# A minibinder against a peptidoglycan binding-like domain

The target was a peptidoglycan binding-like domain-containing protein from Actinomycetes, possibly just one domain of it: MGYVMQVQANPGVEQTATLRRGFTLGTTRLCQAMVALGMAHPTPVPQFPYSDHLDRDDFRDDQPVTDRAHAYLRALEQTRTDHGSRGHARLPGIPVHKLASGDGWHVTAQECREALAAYQLATTTGTPHPAALGDDVLPFLRTAARHNGFRTH

The starting design was this 80-residue minibinder: MNSSSEGNKLVNKKERKEFKRILKEIKKLLKKVAKHDPERYAVYKKDYEILEKNIDKPTKQMLEAAKYLLEGMRDFLANQ

Structure prediction before any mutation:
């Protein structure tokens, strides 16, 4: 189980391929470790718009070419926006639903910084580095925090 | 972020001065956060208290935590 996480360029900066990273954050063990450290907090996964009415003719080169494909993509982005910032950000850190799938979630630089702060505070108070976190998560989050967070695909 | 052994090292005199400055700013921002979001305030205050207990002998890891906490609080307040 995996999806691609891509560090987002800051506003006005061109998105380059070198900001792309591929590894799995969405495993149950990893999310549980992040929650235990306060890096993430549990949130419900929202219902995305259905695509049952679409077919291959609605897209060309991964781009919408019909009104219904455009409407579907607008509905997807509206869902991401509705669940991306305010309703689930009552606690510091990363909302878990943004880590659950490659559905285009944007984990913001703020959310990355709050996760890093939580990690540092937990380890300062004696919590050991969890094996489920491995060696790659913190460097990735530090990079995302210096840029515009990351997006899942 | 520093490795666990590097992060456990105490900060130097310049870094300790920076740590104190950051904690003073965090304390100031806590008053603003309390007005907007009591739940976030409680989390940030707990974090601040952990760091403040070590104000005389902070580690490099604590300094990094303080920097991230301050940035997160500023980001939160800027979106209010």
């Amino acid at each position: 189980m995996g999806y691609v996480m891509q560090v987002q360029a800051n506003p006005g900066v061109e998105q380059t391929a070198t900001l792309r990273r591929g590894f799995t954050l969405g495993t149950t063990r990893l999310c549980q470790a992040m929650v235990a450290l306060g890096m993430a907090h549990p949130t419900p996964v929202p219902q995305f718009p259905y695509s049952d009415h679409l077919d291959r003719d609605d897209f060309r080169d991964d781009q919408p070419v019909t009104d219904r494909a455009h409407a579907y993509l607008r509905a997807l982005e509206q869902t991401r926006t509705d669940h991306g910032s305010r309703g689930h950000a009552r606690l510091p850190g990363i909302p878990v639903h943004k880590l659950a799938s490659g559905d285009g979630w944007h984990v913001t630089a703020q959310e990355c910084r709050e996760a890093l702060a939580a990690y540092q505070l937990a380890t300062t108070t004696g919590t050991p580095h969890p094996a489920a976190l491995g060696d790659d998560v913190l460097p990735f989050l530090r990079t995302a925090a210096r840029h515009n967070g990351f997006r899942t695909h | 972020m520093n490795s666990s052994s590097e992060g456990n090292k105490l900060v130097n005199k310049k870094e300790r001065k920076e740590f104190k400055r950051i904690l003073k700013e965090i304390k100031k921002l806590l008053k603003k956060v309390a007005k907007h979001d009591p739940e976030r305030y409680a989390v940030y205050k707990k974090d601040y208290e952990i760091l403040e207990k070590n104000i005389d002998k902070p580690t490099k890891q604590m300094l990094e935590a303080a920097k991230y906490l301050l940035e997160g609080m500023r980001d939160f307040l800027a979106n209010q």

The site had two parts. Target helices supplied Q110, R113, E114, L116, A117, A118, Q120, L121, T123, T124 and R142, while loops supplied G38 and the stretch A89, R90, L91 and P92. The binder's second helix ran from that stretch toward L121, and its third lay along the helical surface from T124 to Q110.

Every structure and binding outcome here came from computation, and none from experiment. In each round, replacements were made in the baseline, the best design up to that point, and judged against it.

## The P92 loop and the helix beside it

Round 1 tried R40Y in the binder's second helix. The arginine had hydrogen-bonded to the backbone of target L91, packed against P92 and formed a salt bridge with E114. The variant was predicted to be less able to bind the target, and the tyrosine could not be placed with confidence. It probably could not replace a long, charged side chain that linked the loop to the helix.

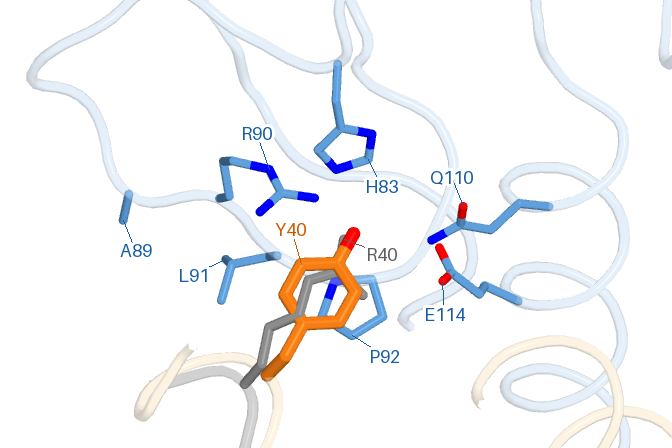
R40Y near target L91, P92 and E114, with the old side chain in gray, the new one in orange and target residues in blue. In every panel, a dashed line is a polar contact in that particular model; a bond that most other predictions lack is treated as absent in the text.

For round 2, consider Y68N in the third helix, where the tyrosine lay across target R113, L116 and A117. Predicted affinity was neither raised nor lowered, and the baseline stayed. The asparagine kept A117 and hydrogen-bonded to Q120, which binder E64 now also touched. The new polar contact may have offset the lost ring.

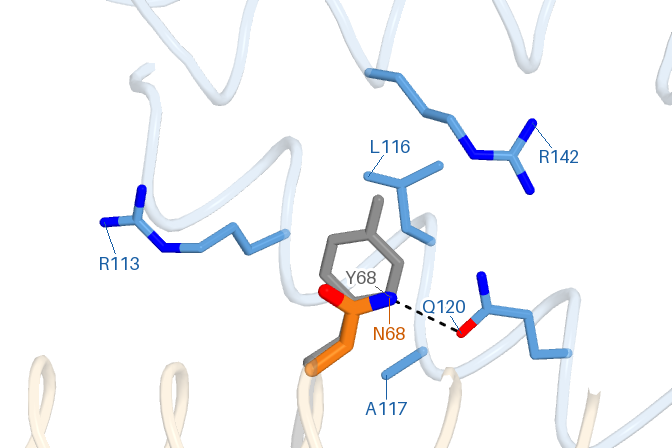
Y68N with target R113, L116, A117 and Q120.

Round 3 brought Q61R, near the start of that helix, where the glutamine hydrogen-bonded to target Q120 and T123 and packed on Q120. Computed affinity was about maintained, so the replacement was set aside. Arginine rested against both residues without the hydrogen bonds, suggesting that those bonds were dispensable.

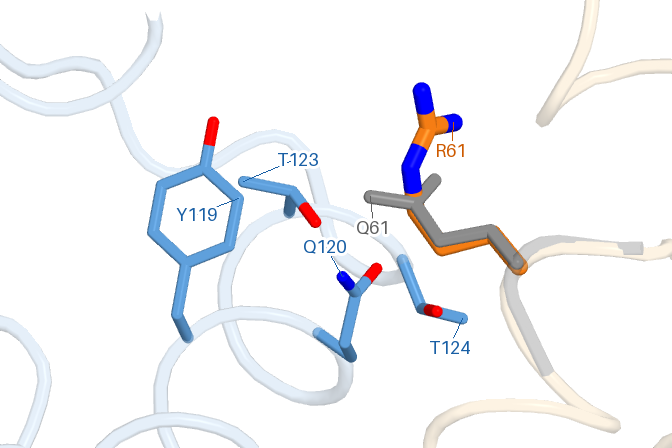
Q61R with target Q120, T123 and T124.

Round 4 tested V43L, at a second-helix valine that sat against target P92. The target was expected to find this variant a looser partner. No reliable pose emerged, so contacts could not explain the loss, though the longer leucine may have crowded the proline.

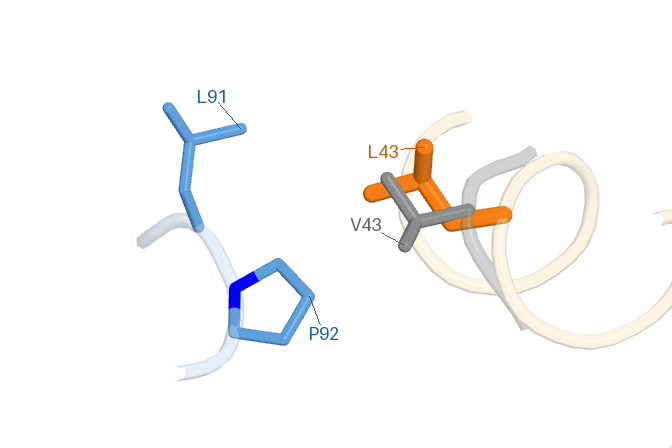
V43L with target L91 and P92.

Round 5 tried R40N, again replacing the binder's link to target L91, P92 and E114. The computed call was that binding was down, and the pose was uncertain. Asparagine can hydrogen-bond, but it presumably lacked the reach and charge to serve both loop and glutamate.

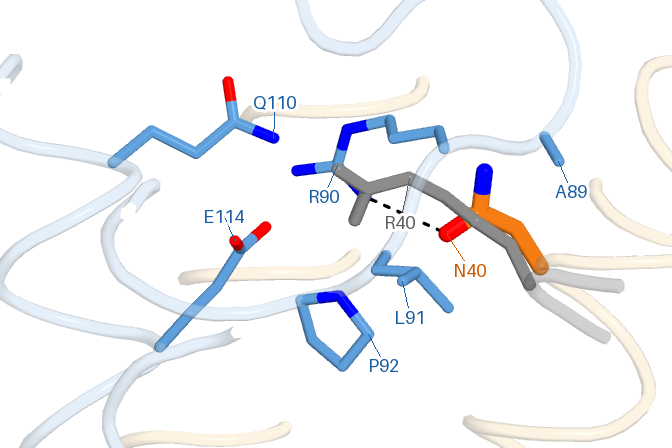
R40N with target L91, P92 and E114.

Round 6 combined R40W/Y68V, replacing that same arginine and the tyrosine over target R113, L116 and A117. The variant was predicted to be less able to bind, and neither new residue had a dependable position. Losing the arginine fitted the earlier results, but the two effects could not be separated.

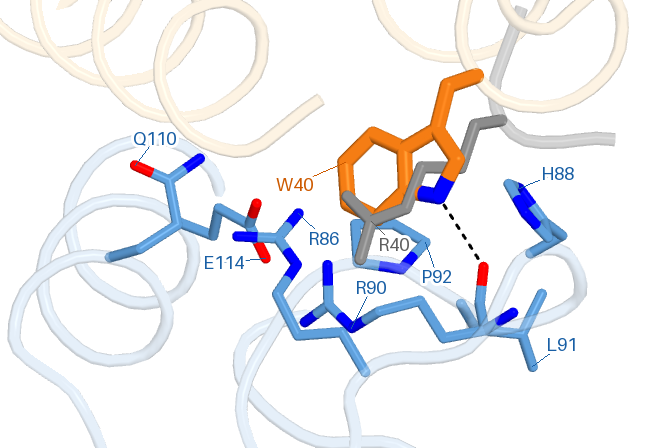
R40W with target R90, L91, P92 and E114.

## Along the second helix, from L121 to R90

For round 7, consider D47Y. This second-helix aspartate had packed against target L121. Predicted affinity was raised, and the variant became the baseline. The tyrosine kept L121 and reached A118 as well. An aromatic ring likely suited this nonpolar patch better than a carboxylate, which is costly to shield from water.

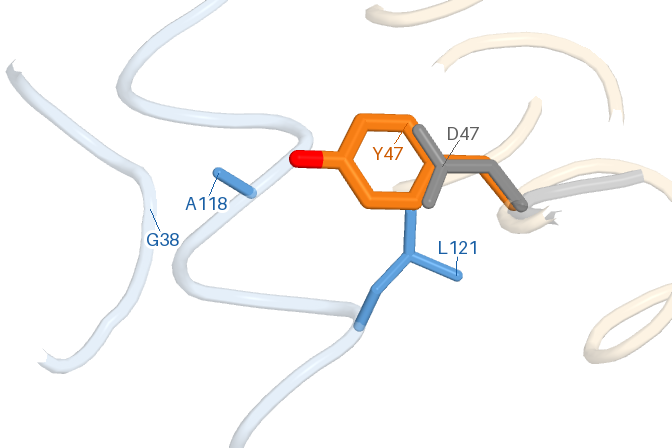
D47Y with target G38, A118 and L121.

Round 8 made D37N in the loop before the binder's second helix, where the aspartate rested on target R90. Computed affinity increased, and the replacement was carried forward. The asparagine only grazed A89 and R90, but binder R40 gained a hydrogen bond to the A89 backbone and packing against L91. The benefit may have been indirect: removing a nearby negative charge could have freed R40 to engage the target loop.

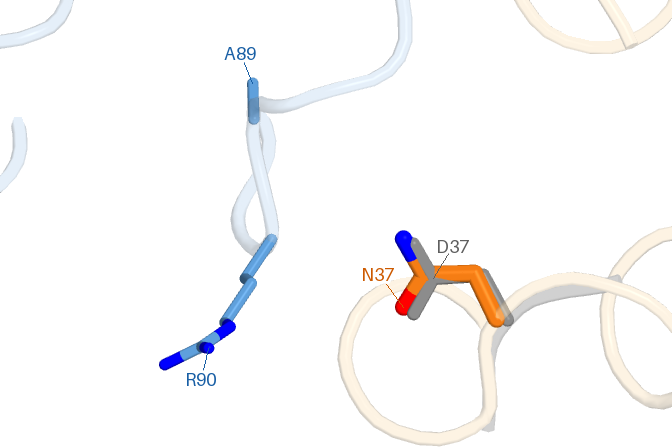
D37N with target A89 and R90.

## The Q120 end of the site

Round 9 tried Q61K. The binder's glutamine packed on target Q120 and hydrogen-bonded to its backbone and to T123. The target was expected to find an essentially unchanged partner, so the baseline held. Lysine retained only the Q120 packing, another hint that the hydrogen bonds added little.

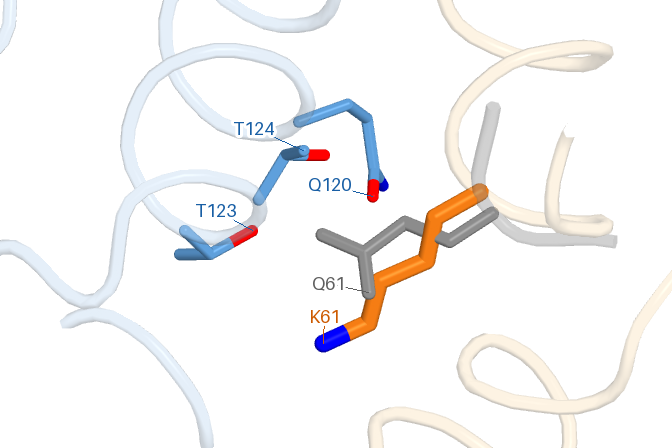
Q61K with target Q120, T123 and T124.

Round 10 paired N54H/Y68N. Binder N54, in the second helix, had no lasting contact with the target, while Y68 still covered R113, L116 and A117. The computed call was that binding was up, and both replacements entered the baseline. The histidine just brushed T124, and N68 packed on A117 and hydrogen-bonded to Q120. Y68N alone had been neutral, but on an earlier baseline, and N54H was never tried alone, so neither could take the credit.

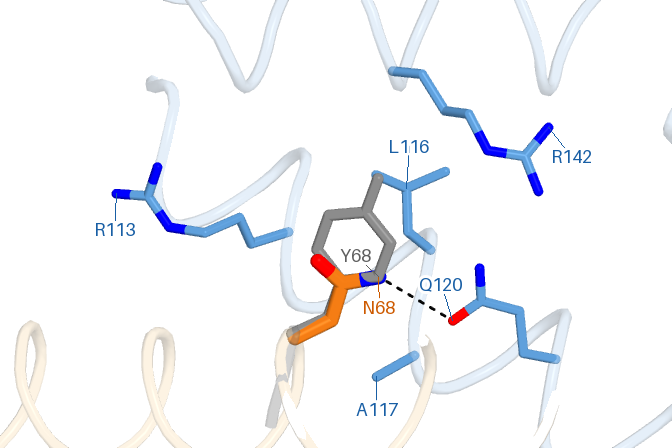
Y68N with target R113, L116, A117 and Q120.

Round 11 repeated Q61K on this baseline, where the glutamine packed on target Q120 and hydrogen-bonded to T123. The variant was predicted to be about as able to bind, and was not kept. This time lysine preserved both contacts, apparently serving as an equivalent long, polar side chain.

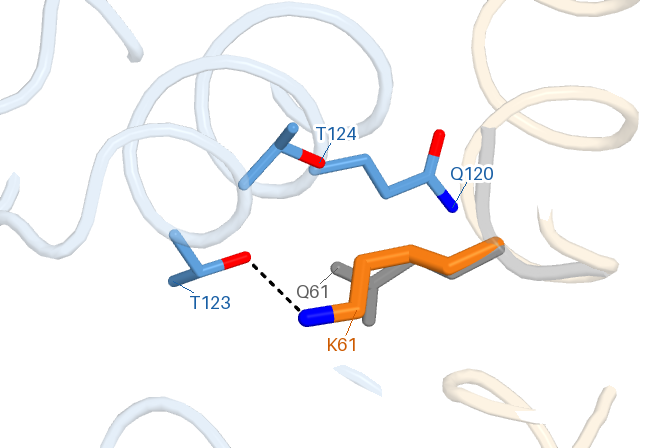
Q61K with target Q120, T123 and T124.

## Around E114

For round 12, consider G72A, at a third-helix glycine that made only glancing contact with target Q110 and E114. Predicted affinity was raised, giving a new baseline. The alanine packed against E114, and so now did binder Y44, although R40 lost its packing on L91 and N68 its contact with A117. The added methyl group probably filled a small gap, and alanine also favors a helix more than glycine does.

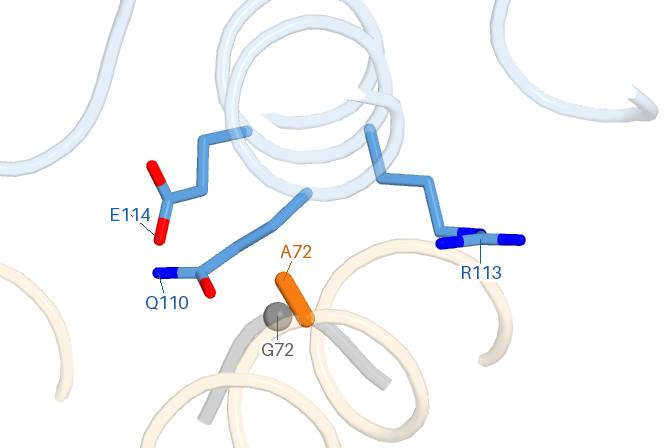
G72A with target Q110, R113 and E114.

Round 13 tested R40Q. By now the binder's arginine hydrogen-bonded to the backbones of target A89 and L91, packed on P92 and paired with E114. Computed affinity decreased sharply. Glutamine managed only a hydrogen bond to E114, and binder Y44 lost its hold on P92. This suggested that reaching the glutamate was not enough without the charge and the grip on the loop.

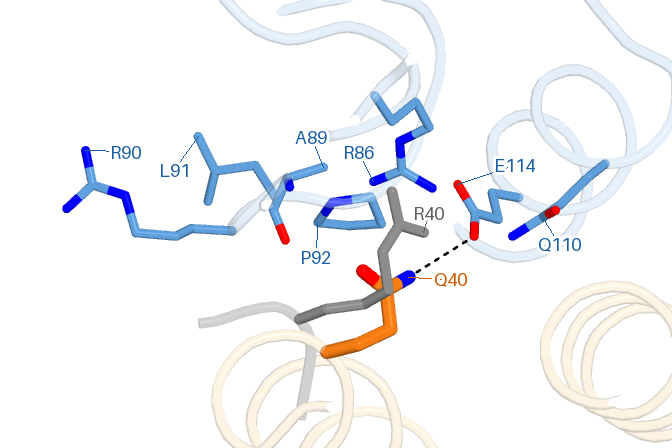
R40Q with target A89, L91, P92 and E114.

## The edges of the interface

Round 14 revisited Q61R, with the glutamine packed on target Q120 and hydrogen-bonded to its backbone and to T123. The target was expected to find the variant neither a tighter nor a looser partner, and the glutamine stayed. Arginine kept just the Q120 packing, the one contact shared by every residue tried here.

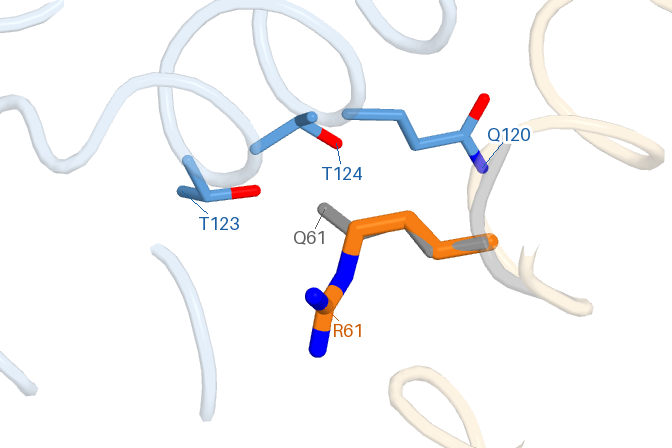
Q61R with target Q120, T123 and T124.

Round 15 combined M1F/E39R. The binder's first residue had no steady target contact in this baseline, while E39, in the second helix, packed on target R90 and L91 and formed a salt bridge with R90. The computed call was that binding was flat, and neither replacement was kept. The phenylalanine found no lasting contact either, and R39 touched only L91. The salt bridge seemed expendable, although the paired change left room for offsetting effects.

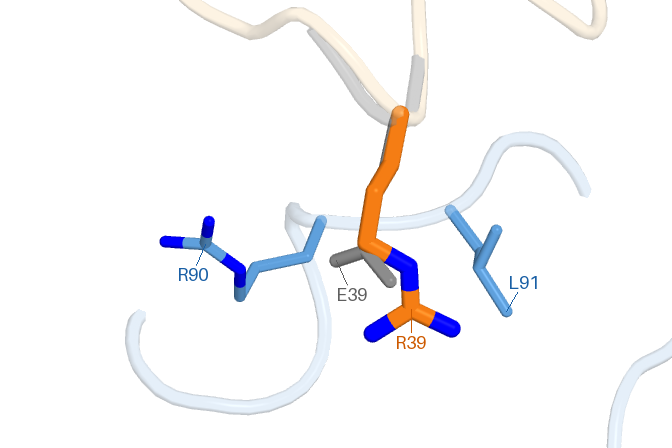
E39R with target R90 and L91.

Round 16 tried E71P, at a third-helix glutamate lying against target R113. The variant was predicted to be about as able to bind, leaving the baseline in place. Proline also touched R113, and binder R40 regained its packing on L91. Proline usually disrupts a helix, and the contacts did not explain why it was tolerated.

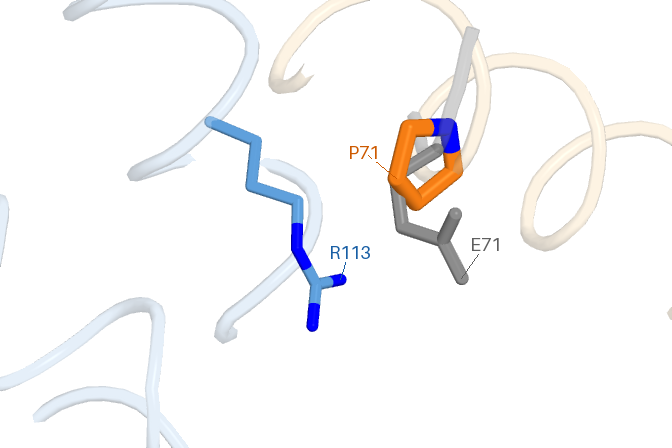
E71P with target R113.

For round 17, consider N68I. The binder's asparagine packed on target R113 and L116 and hydrogen-bonded to Q120. Predicted affinity was greatly lowered. Isoleucine touched R113 and A117 but could not make that hydrogen bond. Elsewhere, binder Y44 lost its bond and packing with E114, and Q61 its bond to the Q120 backbone, while N37 gained a bond to the A89 backbone and R40 packed on L91. Since tyrosine had served here earlier, the missing hydrogen bond was probably not the whole story. A side chain branched close to the backbone may have shifted how the helices sat.

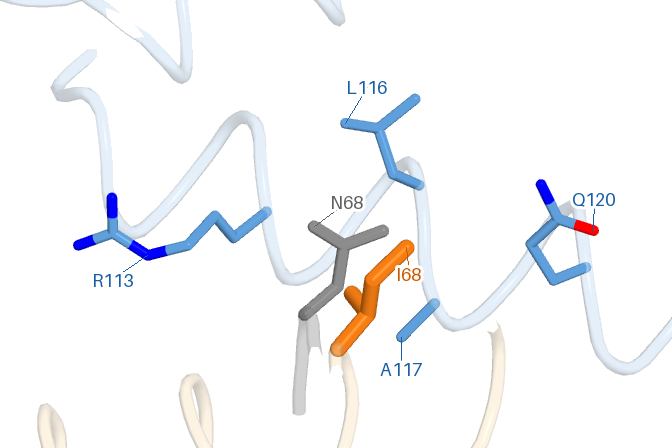
N68I with target R113, L116, A117 and Q120.

## What this target wants from a binder

The best design came from round 12 and carried D37N/D47Y/N54H/Y68N/G72A. It was predicted to bind far better than the start, with a confidently modelled interface: MNSSSEGNKLVNKKERKEFKRILKEIKKLLKKVAKHNPERYAVYKKYYEILEKHIDKPTKQMLEAAKNLLEAMRDFLANQ

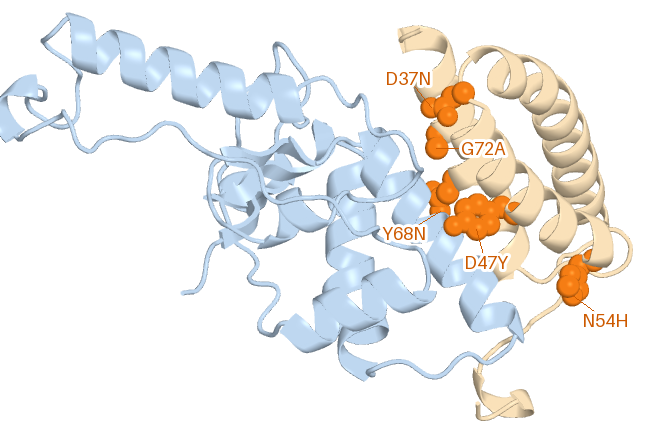
The final complex, with the target in pale blue, the binder in pale orange and the side chains that differ from the start as orange spheres.

At the target loop, the predictions favored arginine at binder position 40, spanning the A89 and L91 backbones, P92 and E114. Beside it they favored a compact valine at 43 and neutral asparagine over aspartate at 37. Binder Y44 also linked P92 to E114, though it was never varied.

On the helical surface, they favored an aromatic ring at 47 over target A118 and L121, and alanine rather than glycine at 72 against E114. Position 68 accepted tyrosine or an asparagine bonded to Q120, with the best design pairing that asparagine with H54. Position 61 accepted glutamine, lysine or arginine alike. The binder's E64 and D75 formed salt bridges with target R142 and R113, but their contribution went untested.

Above all, the predictions argued against replacing R40, whether with an aromatic ring or a neutral amide. They also disfavored lengthening V43 to leucine and placing isoleucine at 68.